# Nanobody variants against a LysR substrate-binding domain

The target is a LysR substrate-binding domain-containing protein from Burkholderiales.

Target sequence: MKDIAKRGKDPLAGPLKLGVIYTIAPYLLPALVRQVITKSPQMPLVLQENFTVKLLEMLRTGEIDCAILAEPFPDTGLALAPLYDEPFFAAVPSSHALAQQASVTAEQLKSETMLLLGNGHCFRDHVLEVCPEFARFSSDAEGIRKSFEGSSLETIKHMVAAGMGITLVPRLSVPKEALEPKKRGAEESFVKYLPVLDTRSDGSSLPPPTRRVVLAWRRSFTRYEAIAALRNAIYSCELPGVGRLS

Starting nanobody (numbered sequentially, not by an antibody scheme): EVQLLESGGGEVQPGGSLRLSCAASGFTLSYYYMSWYRQAPGKQREWVSTIFSGGLTLYAESVKGRFTISRDNAKNTLYLQMSSLRAEDTAVYYCARSSGGRRLGDDNYDLVWGQGTLVTVKP

In silico complex, binder last:
């Protein structure tokens, strides 16, 4: 019966190495770090952002202790805790005809030039699950447009603002002010964000598509209390527009 | 145990109004996104509306402008205010805690359902 924490420290003491995918990190980490500093100051986070494939490799090798990922990804025997489900929004140029609508459907997006993240981002694959028609990259396809491979979601949003196409984004990446009513005299935004809706072939409605965000760690990882503290910190974050899972 | 109990259904004439309620227990409603679904006779259960944890609301096109989803966090209760009711709105209405892990066109996903409440709009 030997416990590392018996040096007079609790089981939370010491750094926790956390990896987060690029399409989650900018929109979750600021809130999460504030929660951890407040609730568990003895457990500083050592943070890294990366692609899903790299984070899975780093988990297997022990380079990180845990990762925040979005399903689906290959099941490699990891322990998983679901965190939240996150809907997709369409980002369209404000001058685009679709910007006049309150929402868009996958059918409406089929004829548009879509800007996608490059290979290696799991979010690219999640967007293609929402609208598989975008998987076709042919300049002569009926309604399917060539994708642009950008390195970051924020770069792609700027490309949308410049009128170069439309993209899908996760809800947490949508600026807070973009969803609020405009005040008289307020500067007009160049990007409009619209919910994505879905229907069955018989016309009946389905809820918006979502991605599931999870915390993943090796089953052999022994600092159970650290994982629990991290989960509780994430659940304490104010994350507007997502479906929290506990 | 997570439980959802719908009430407020009944018969109503075209153009009428009803308010449905869904009392939630076993979890804090405001931490999740909550949905209303409906199922008409002989049809598949369809999504009506969702309210997200941050208050964002979304509606199926067939009900937009006529239905309003809301919640009372102090009472842990979800509501659906229905107005301008039509014969097509006749269905059993279900409250659901939506997991959201849904692929396009997939209706096989984790949900917690209530028992349903019948709304009949007379022809």

All structures and binding outcomes here are computed predictions, and none has been measured.

## Variant 1

Q: How does the starting binder fare with S to L at position 53, L to R at position 58 and R to Y at position 103?

A: Predicted binding is greatly reduced, so the start remains the running best. In its CDR2, S53 hydrogen-bonds to the backbone of target V242, and L58 rests against target P195 and P208. In CDR3, R103 forms a salt bridge with target E129. Each substitution changes the chemistry behind those contacts, but the variant cannot be placed reliably and no single change can be blamed.

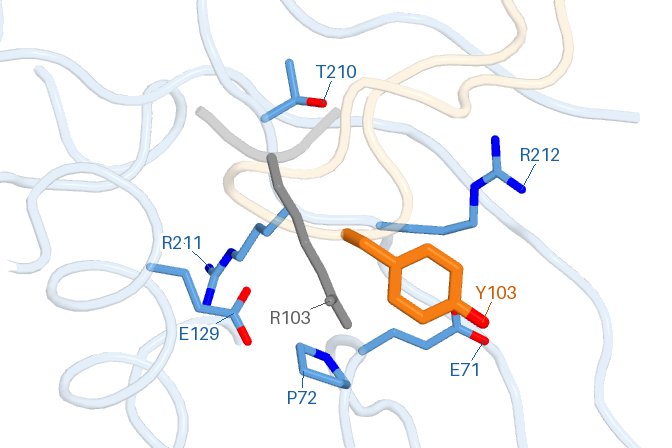
R to Y at binder position 103, old side chain in gray and new in orange, with target residues including E71, E129 and R212 in blue. Throughout, dashed lines are the polar contacts of just the one model drawn; the text counts only contacts that most of the models share.

## Variant 2

Q: What follows from Y to W at position 31, F to Q at position 52 and L to G at position 58?

A: The variant is expected to be a much weaker binder. In the running best, Y31 in CDR1 lies against target R244, F52 against target P87 and G241, and L58 against target prolines. Losing nonpolar surface at 52 and 58 may be costly, though there is no dependable model of the new complex.

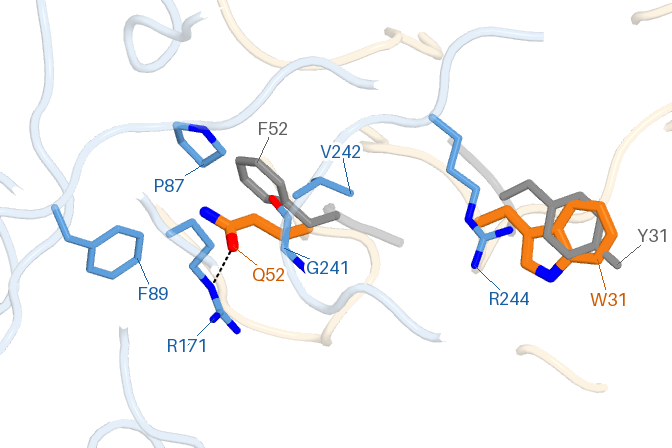
F to Q at binder position 52 and Y to W at position 31, with target P87, G241 and R244.

## Variant 3

Q: What is the effect of G to W at position 54 with L to M at position 58?

A: The pair is predicted to be very harmful. Binder G54 only grazes target P240 and G241, and a bulky tryptophan may not fit there. No binding arrangement emerges clearly enough to check this. Binder L58 is again replaced alongside another residue, so its own importance is unresolved.

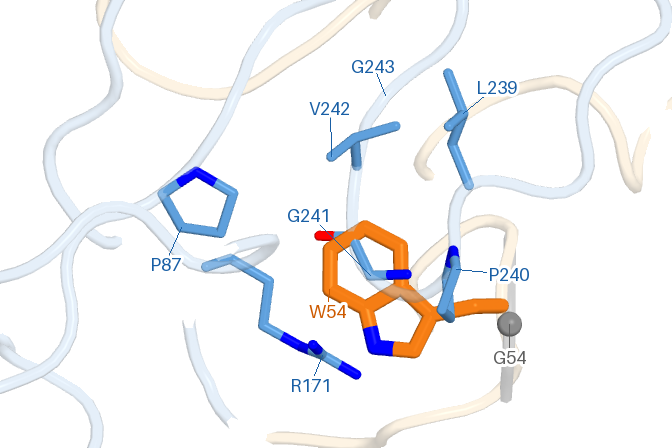
G to W at binder position 54, with target P240, G241 and V242.

## Variant 4

Q: What does Y to K at position 33 do?

A: Predicted binding is improved, and K33 joins the running best. In CDR1, Y33 lies against target D85, V242 and G243. Lysine instead forms a salt bridge with D85, which appears to outweigh having the positive target R212 nearby. The binder shifts, and its F52 leaves target P87 for D85 and G243.

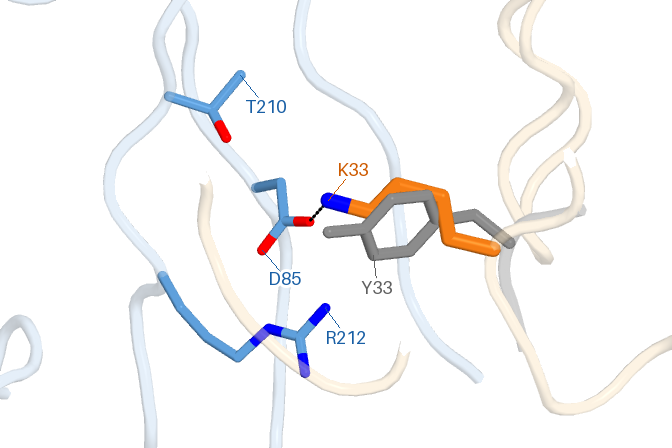
Y to K at binder position 33, with target D85, T210 and R212.

## Variant 5

Q: How does the complex respond to G to L at position 100 and R to V at position 102?

A: These CDR3 substitutions are predicted to destabilize it severely and are dropped. Binder G100 sits lightly beside target D85 and R212, while binder R102 makes a salt bridge with target D198 and hydrogen bonds with P207 and T210. Valine lacks arginine's charge and reach, a plausible cause, but the variant's placement is uncertain and the leucine may also contribute.

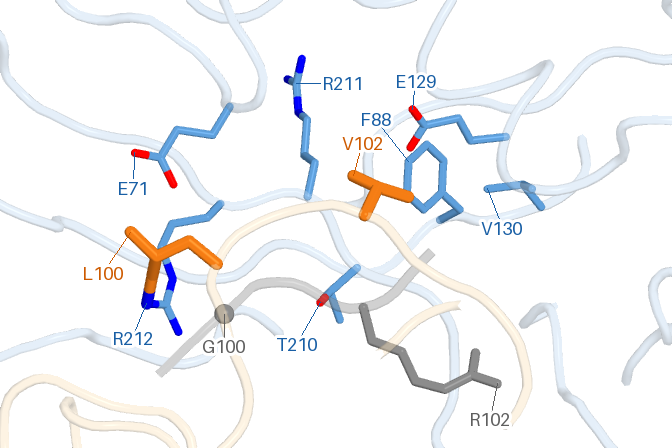
R to V at binder position 102 and G to L at position 100, with target E71, T210 and R212.

## Variant 6

Q: What happens with L to Y at position 56?

A: The variant is predicted to bind more weakly, so L56 stays. This CDR2 leucine lies along target G241, V242 and G243. Tyrosine keeps G241 but trades the others for target F89, and a backbone hydrogen bond between binder G54 and target R244 disappears. The larger ring may draw the loop away from this stretch of the target.

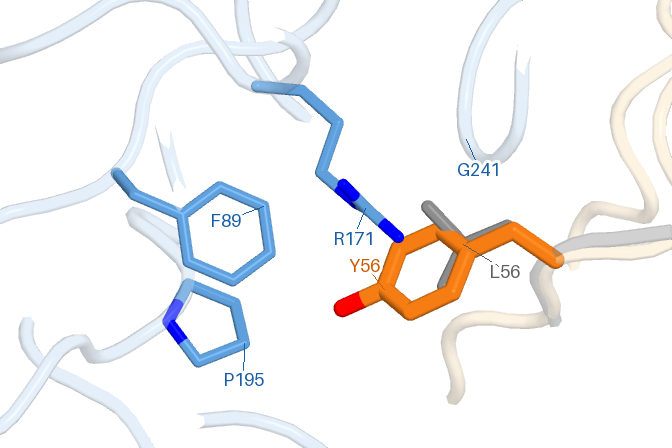
L to Y at binder position 56, with target F89 and G241.

## Variant 7

Q: What comes of L to D at position 56, G to E at position 100 and R to H at position 103?

A: Predicted binding falls sharply, and the running best stands. Its L56 covers target G241 to G243, its G100 is near target D85, and its R103 pairs with target E129. Adding acids and removing an arginine could be unfavorable near these acidic target residues, although no trustworthy structure of the variant is available to confirm it.

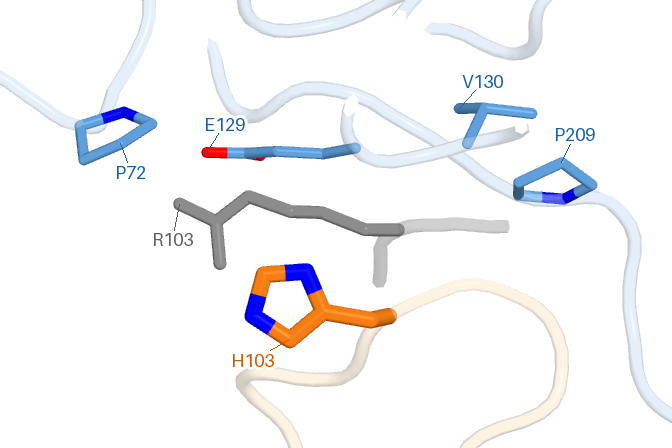
R to H at binder position 103, with target P72 and E129.

## Variant 8

Q: How do F to Y at position 52 and S to T at position 99 affect the complex?

A: They are predicted to stabilize it, and both are carried forward. Binder Y52 keeps the ring's contacts with target D85 and G243, reaches L245, and adds a hydrogen bond to D85. In CDR3, S99 has a backbone hydrogen bond to target R212, which T99 merely brushes. The tyrosine hydroxyl is a plausible source of the gain, but neither substitution is tested alone.

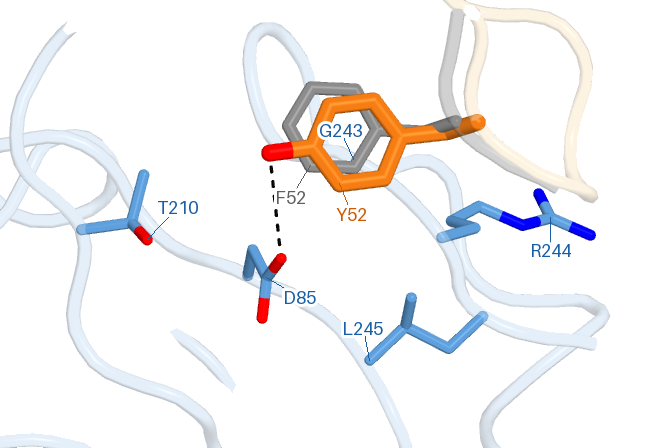
F to Y at binder position 52, with target D85, G243 and L245.

## Variant 9

Q: What is the result of K to I at position 33?

A: A much weaker binder is expected, so K33 is kept. Isoleucine touches target D85 and G243 but cannot form lysine's salt bridge. The binder shifts, gaining contacts with target R244 while its Y52 loses hold of D85. Lysine has now outperformed both tyrosine and isoleucine, suggesting that charge matters more here than nonpolar contact.

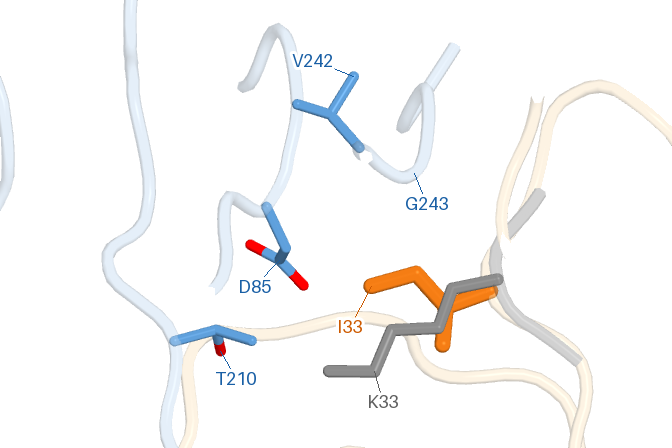
K to I at binder position 33, with target D85 and G243.

## Variant 10

Q: How does G to L at position 101 fare?

A: It is predicted to be very harmful and is not kept. Binder G101 makes only glancing contact with target T210 and R212, and leucine adds little. Its CDR3 neighbors lose more: R102 gives up a backbone hydrogen bond with target T210, and L104 and G105 lose contacts with target D198. Glycine probably permits a loop shape that leucine disturbs.

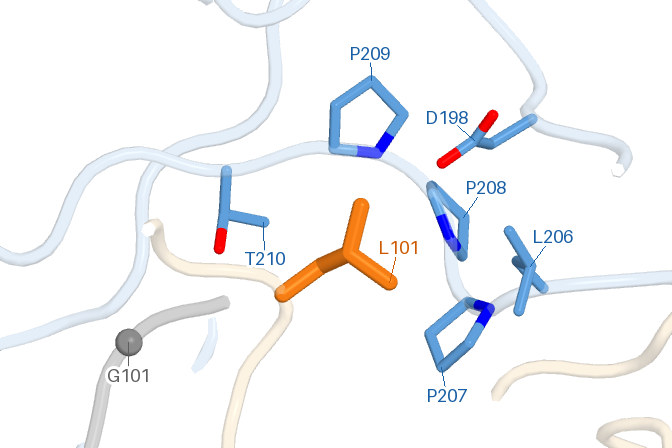
G to L at binder position 101, with target D198, P207 and T210.

## Variant 11

Q: What does L to G at position 56 do?

A: Predicted binding is reduced, and the running best keeps L56. Leucine rests on target G243, whereas glycine makes no lasting contact. Hydrogen bonds also vanish between binder Y52 and target D85, and between binder S53 and the backbone of target R244 and S246. Since tyrosine also does worse, a medium-sized nonpolar side chain may seat CDR2 best.

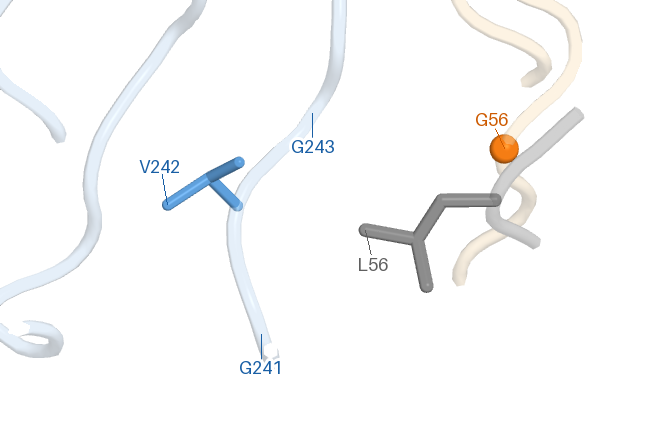
L to G at binder position 56, with target G241, V242 and G243.

## Variant 12

Q: What follows from S to W at position 53, T to R at position 99 and D to Q at position 107?

A: The variant is predicted to bind far more weakly and is set aside. Binder W53 spreads over target Y235 and R244 to S246, but lacks serine's hydrogen bonds to the target backbone. Binder Q107 loses aspartate's salt bridge with target R200, while R99 gains a backbone hydrogen bond to target R212. The lost polar contacts seem to outweigh the gains, though the substitutions cannot be judged separately.

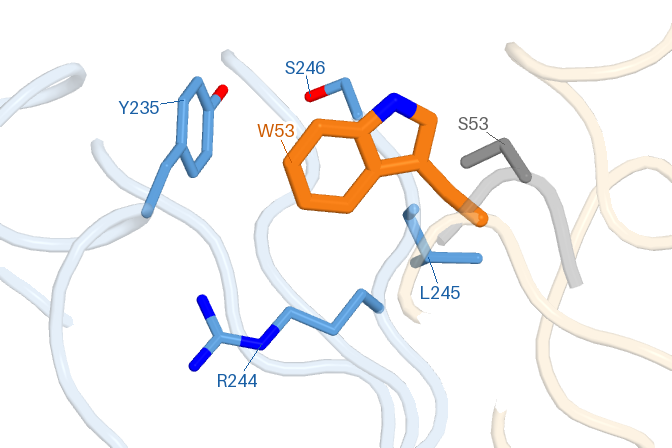
S to W at binder position 53, with target Y235, R244, L245 and S246.

## Variant 13

Q: What is the effect of G to Q at position 100 with D to Y at position 106?

A: The pair is predicted to be harmful, and neither is retained. Binder Q100 loses glycine's faint contact with target D85 and R212, and position 106 exchanges a marginal contact with target D198 for one with E129. These small changes explain little, though binder R102 also loses its backbone hydrogen bond with target T210.

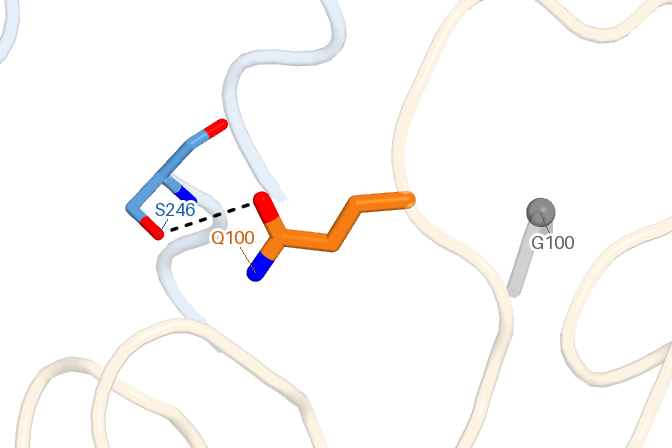
G to Q at binder position 100, with target S246.

## Variant 14

Q: What happens with Y to L at position 52?

A: Predicted binding is greatly reduced, so Y52 stays. Leucine still meets target G243 but loses the hydrogen bond to D85 and the packing against D85 and L245. Neighboring binder S53 also loses its hydrogen bond to target S246. This single substitution suggests that the site favors tyrosine's ring and hydroxyl over a simple nonpolar side chain.

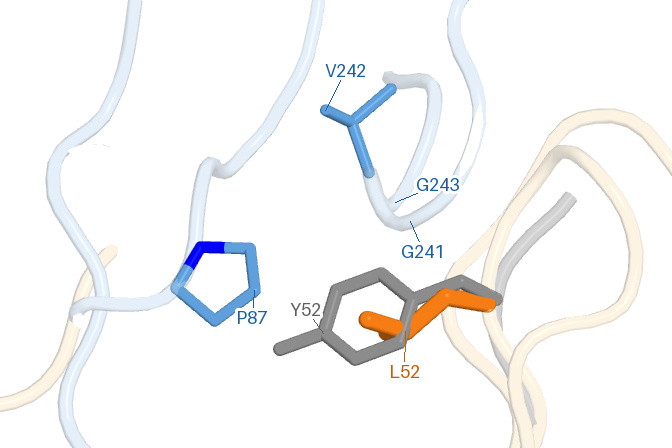
Y to L at binder position 52, with target P87, V242 and G243.

## Variant 15

Q: How does the binder fare with Y to S at position 52 and R to E at position 102?

A: It is expected to bind much more weakly, leaving the running best in place. Serine is probably too short to replace binder Y52 against target D85 and L245, and glutamate puts a negative charge where binder R102 pairs with target D198. Both explanations rest on the old contacts, as the variant has no convincing modelled fit.

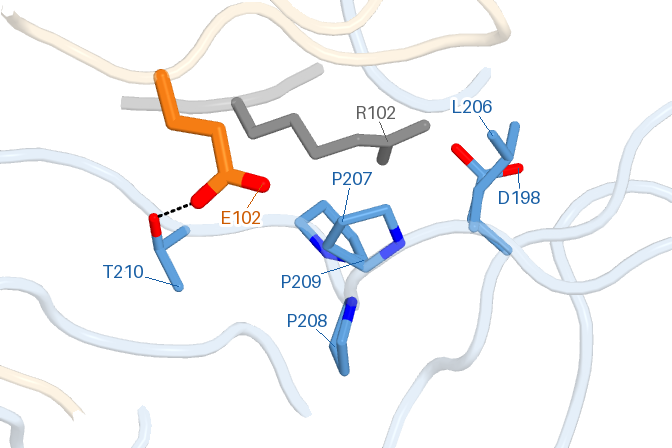
R to E at binder position 102, with target D198, P207 and T210.

## Variant 16

Q: What comes of G to N at position 100, L to K at position 104 and Y to M at position 109?

A: The variant is predicted to bind more tightly and becomes the running best. Binder N100 meets target L245, in place of glycine's light touch on D85 and R212. Binder L104 nestles among target A106, V130, C131, D198 and P209, but K104 has no persistent partner, nor does either residue at 109.

The binder shifts, and its R102 leaves target D198 and P207 to form salt bridges with E71 and D75. Binder R103 now pairs with target D85. The gain may come from this rearrangement of CDR3, which cannot be credited to any one substitution.

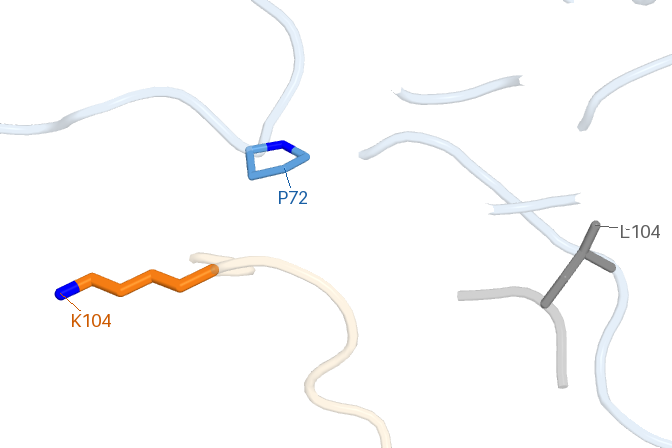
L to K at binder position 104, with target P72.

## Variant 17

Q: What is the result of K to I at position 33, N to G at position 100 and K to L at position 104?

A: The combination is predicted to destabilize the complex greatly and is not carried forward. The binder sits differently, with its L104 back against target A106, V130, D198 and P209. Its G100 makes a backbone hydrogen bond to target D85, replacing asparagine's contact with L245. Binder I33 touches target V242 and G243, and the salt bridge with D85 is gone. Isoleucine alone is very harmful in the prediction for variant 9, so the cost of the CDR3 reversions is unclear.

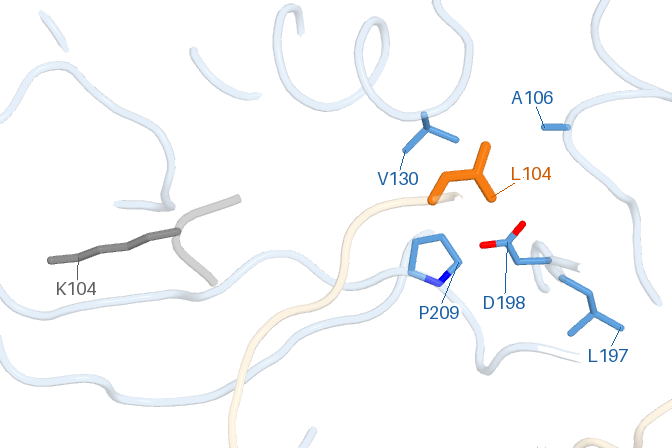
K to L at binder position 104, with target A106, V130, D198 and P209.

## The best design overall

Variant 16 ranks highest and is expected to be a far stronger binder than the start. It carries K33, Y52, T99, N100, K104 and M109.

Final sequence: EVQLLESGGGEVQPGGSLRLSCAASGFTLSYYKMSWYRQAPGKQREWVSTIYSGGLTLYAESVKGRFTISRDNAKNTLYLQMSSLRAEDTAVYYCARSTNGRRKGDDNMDLVWGQGTLVTVKP

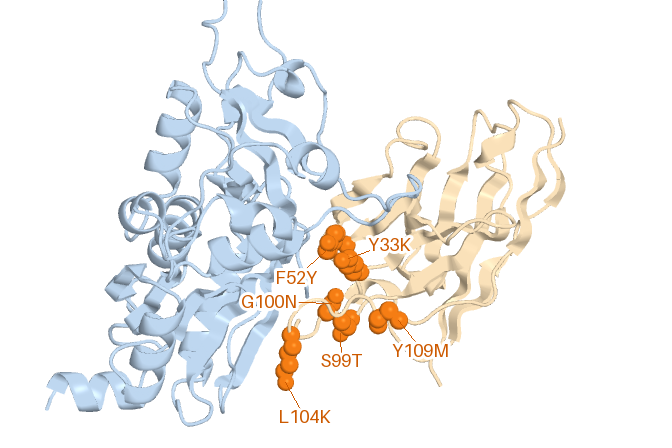
The whole final complex, with the target in pale blue, the binder in pale orange and side chains that differ from the start as orange spheres.

## What this target wants from a binder

The predictions favor a binder that engages target D85 with a positive lysine at position 33 and a hydrogen-bonding tyrosine at 52. They also favor leucine at 56, against target V242 and G243, and glycine at 101. Single substitutions support each of these choices.

Less direct evidence favors a small polar serine at binder position 53, bonding to the backbone of target R244 and S246, and arginines at 102 and 103, which reach target E71, D75 and D85. Binder N100, K104 and M109 are supported only as a group. Binder framework residues Q44 to W47 also carry the modelled interface, along target R200 and S204 to P208, though no variant tests them.

The predictions argue against losing the charge at binder position 33, replacing the tyrosine at 52 with leucine, placing a ring or glycine at 56, and adding bulk at 101. Combinations that remove either arginine at 102 or 103, or trade the hydrogen bonds of S53 for a large nonpolar side chain, are also disfavored.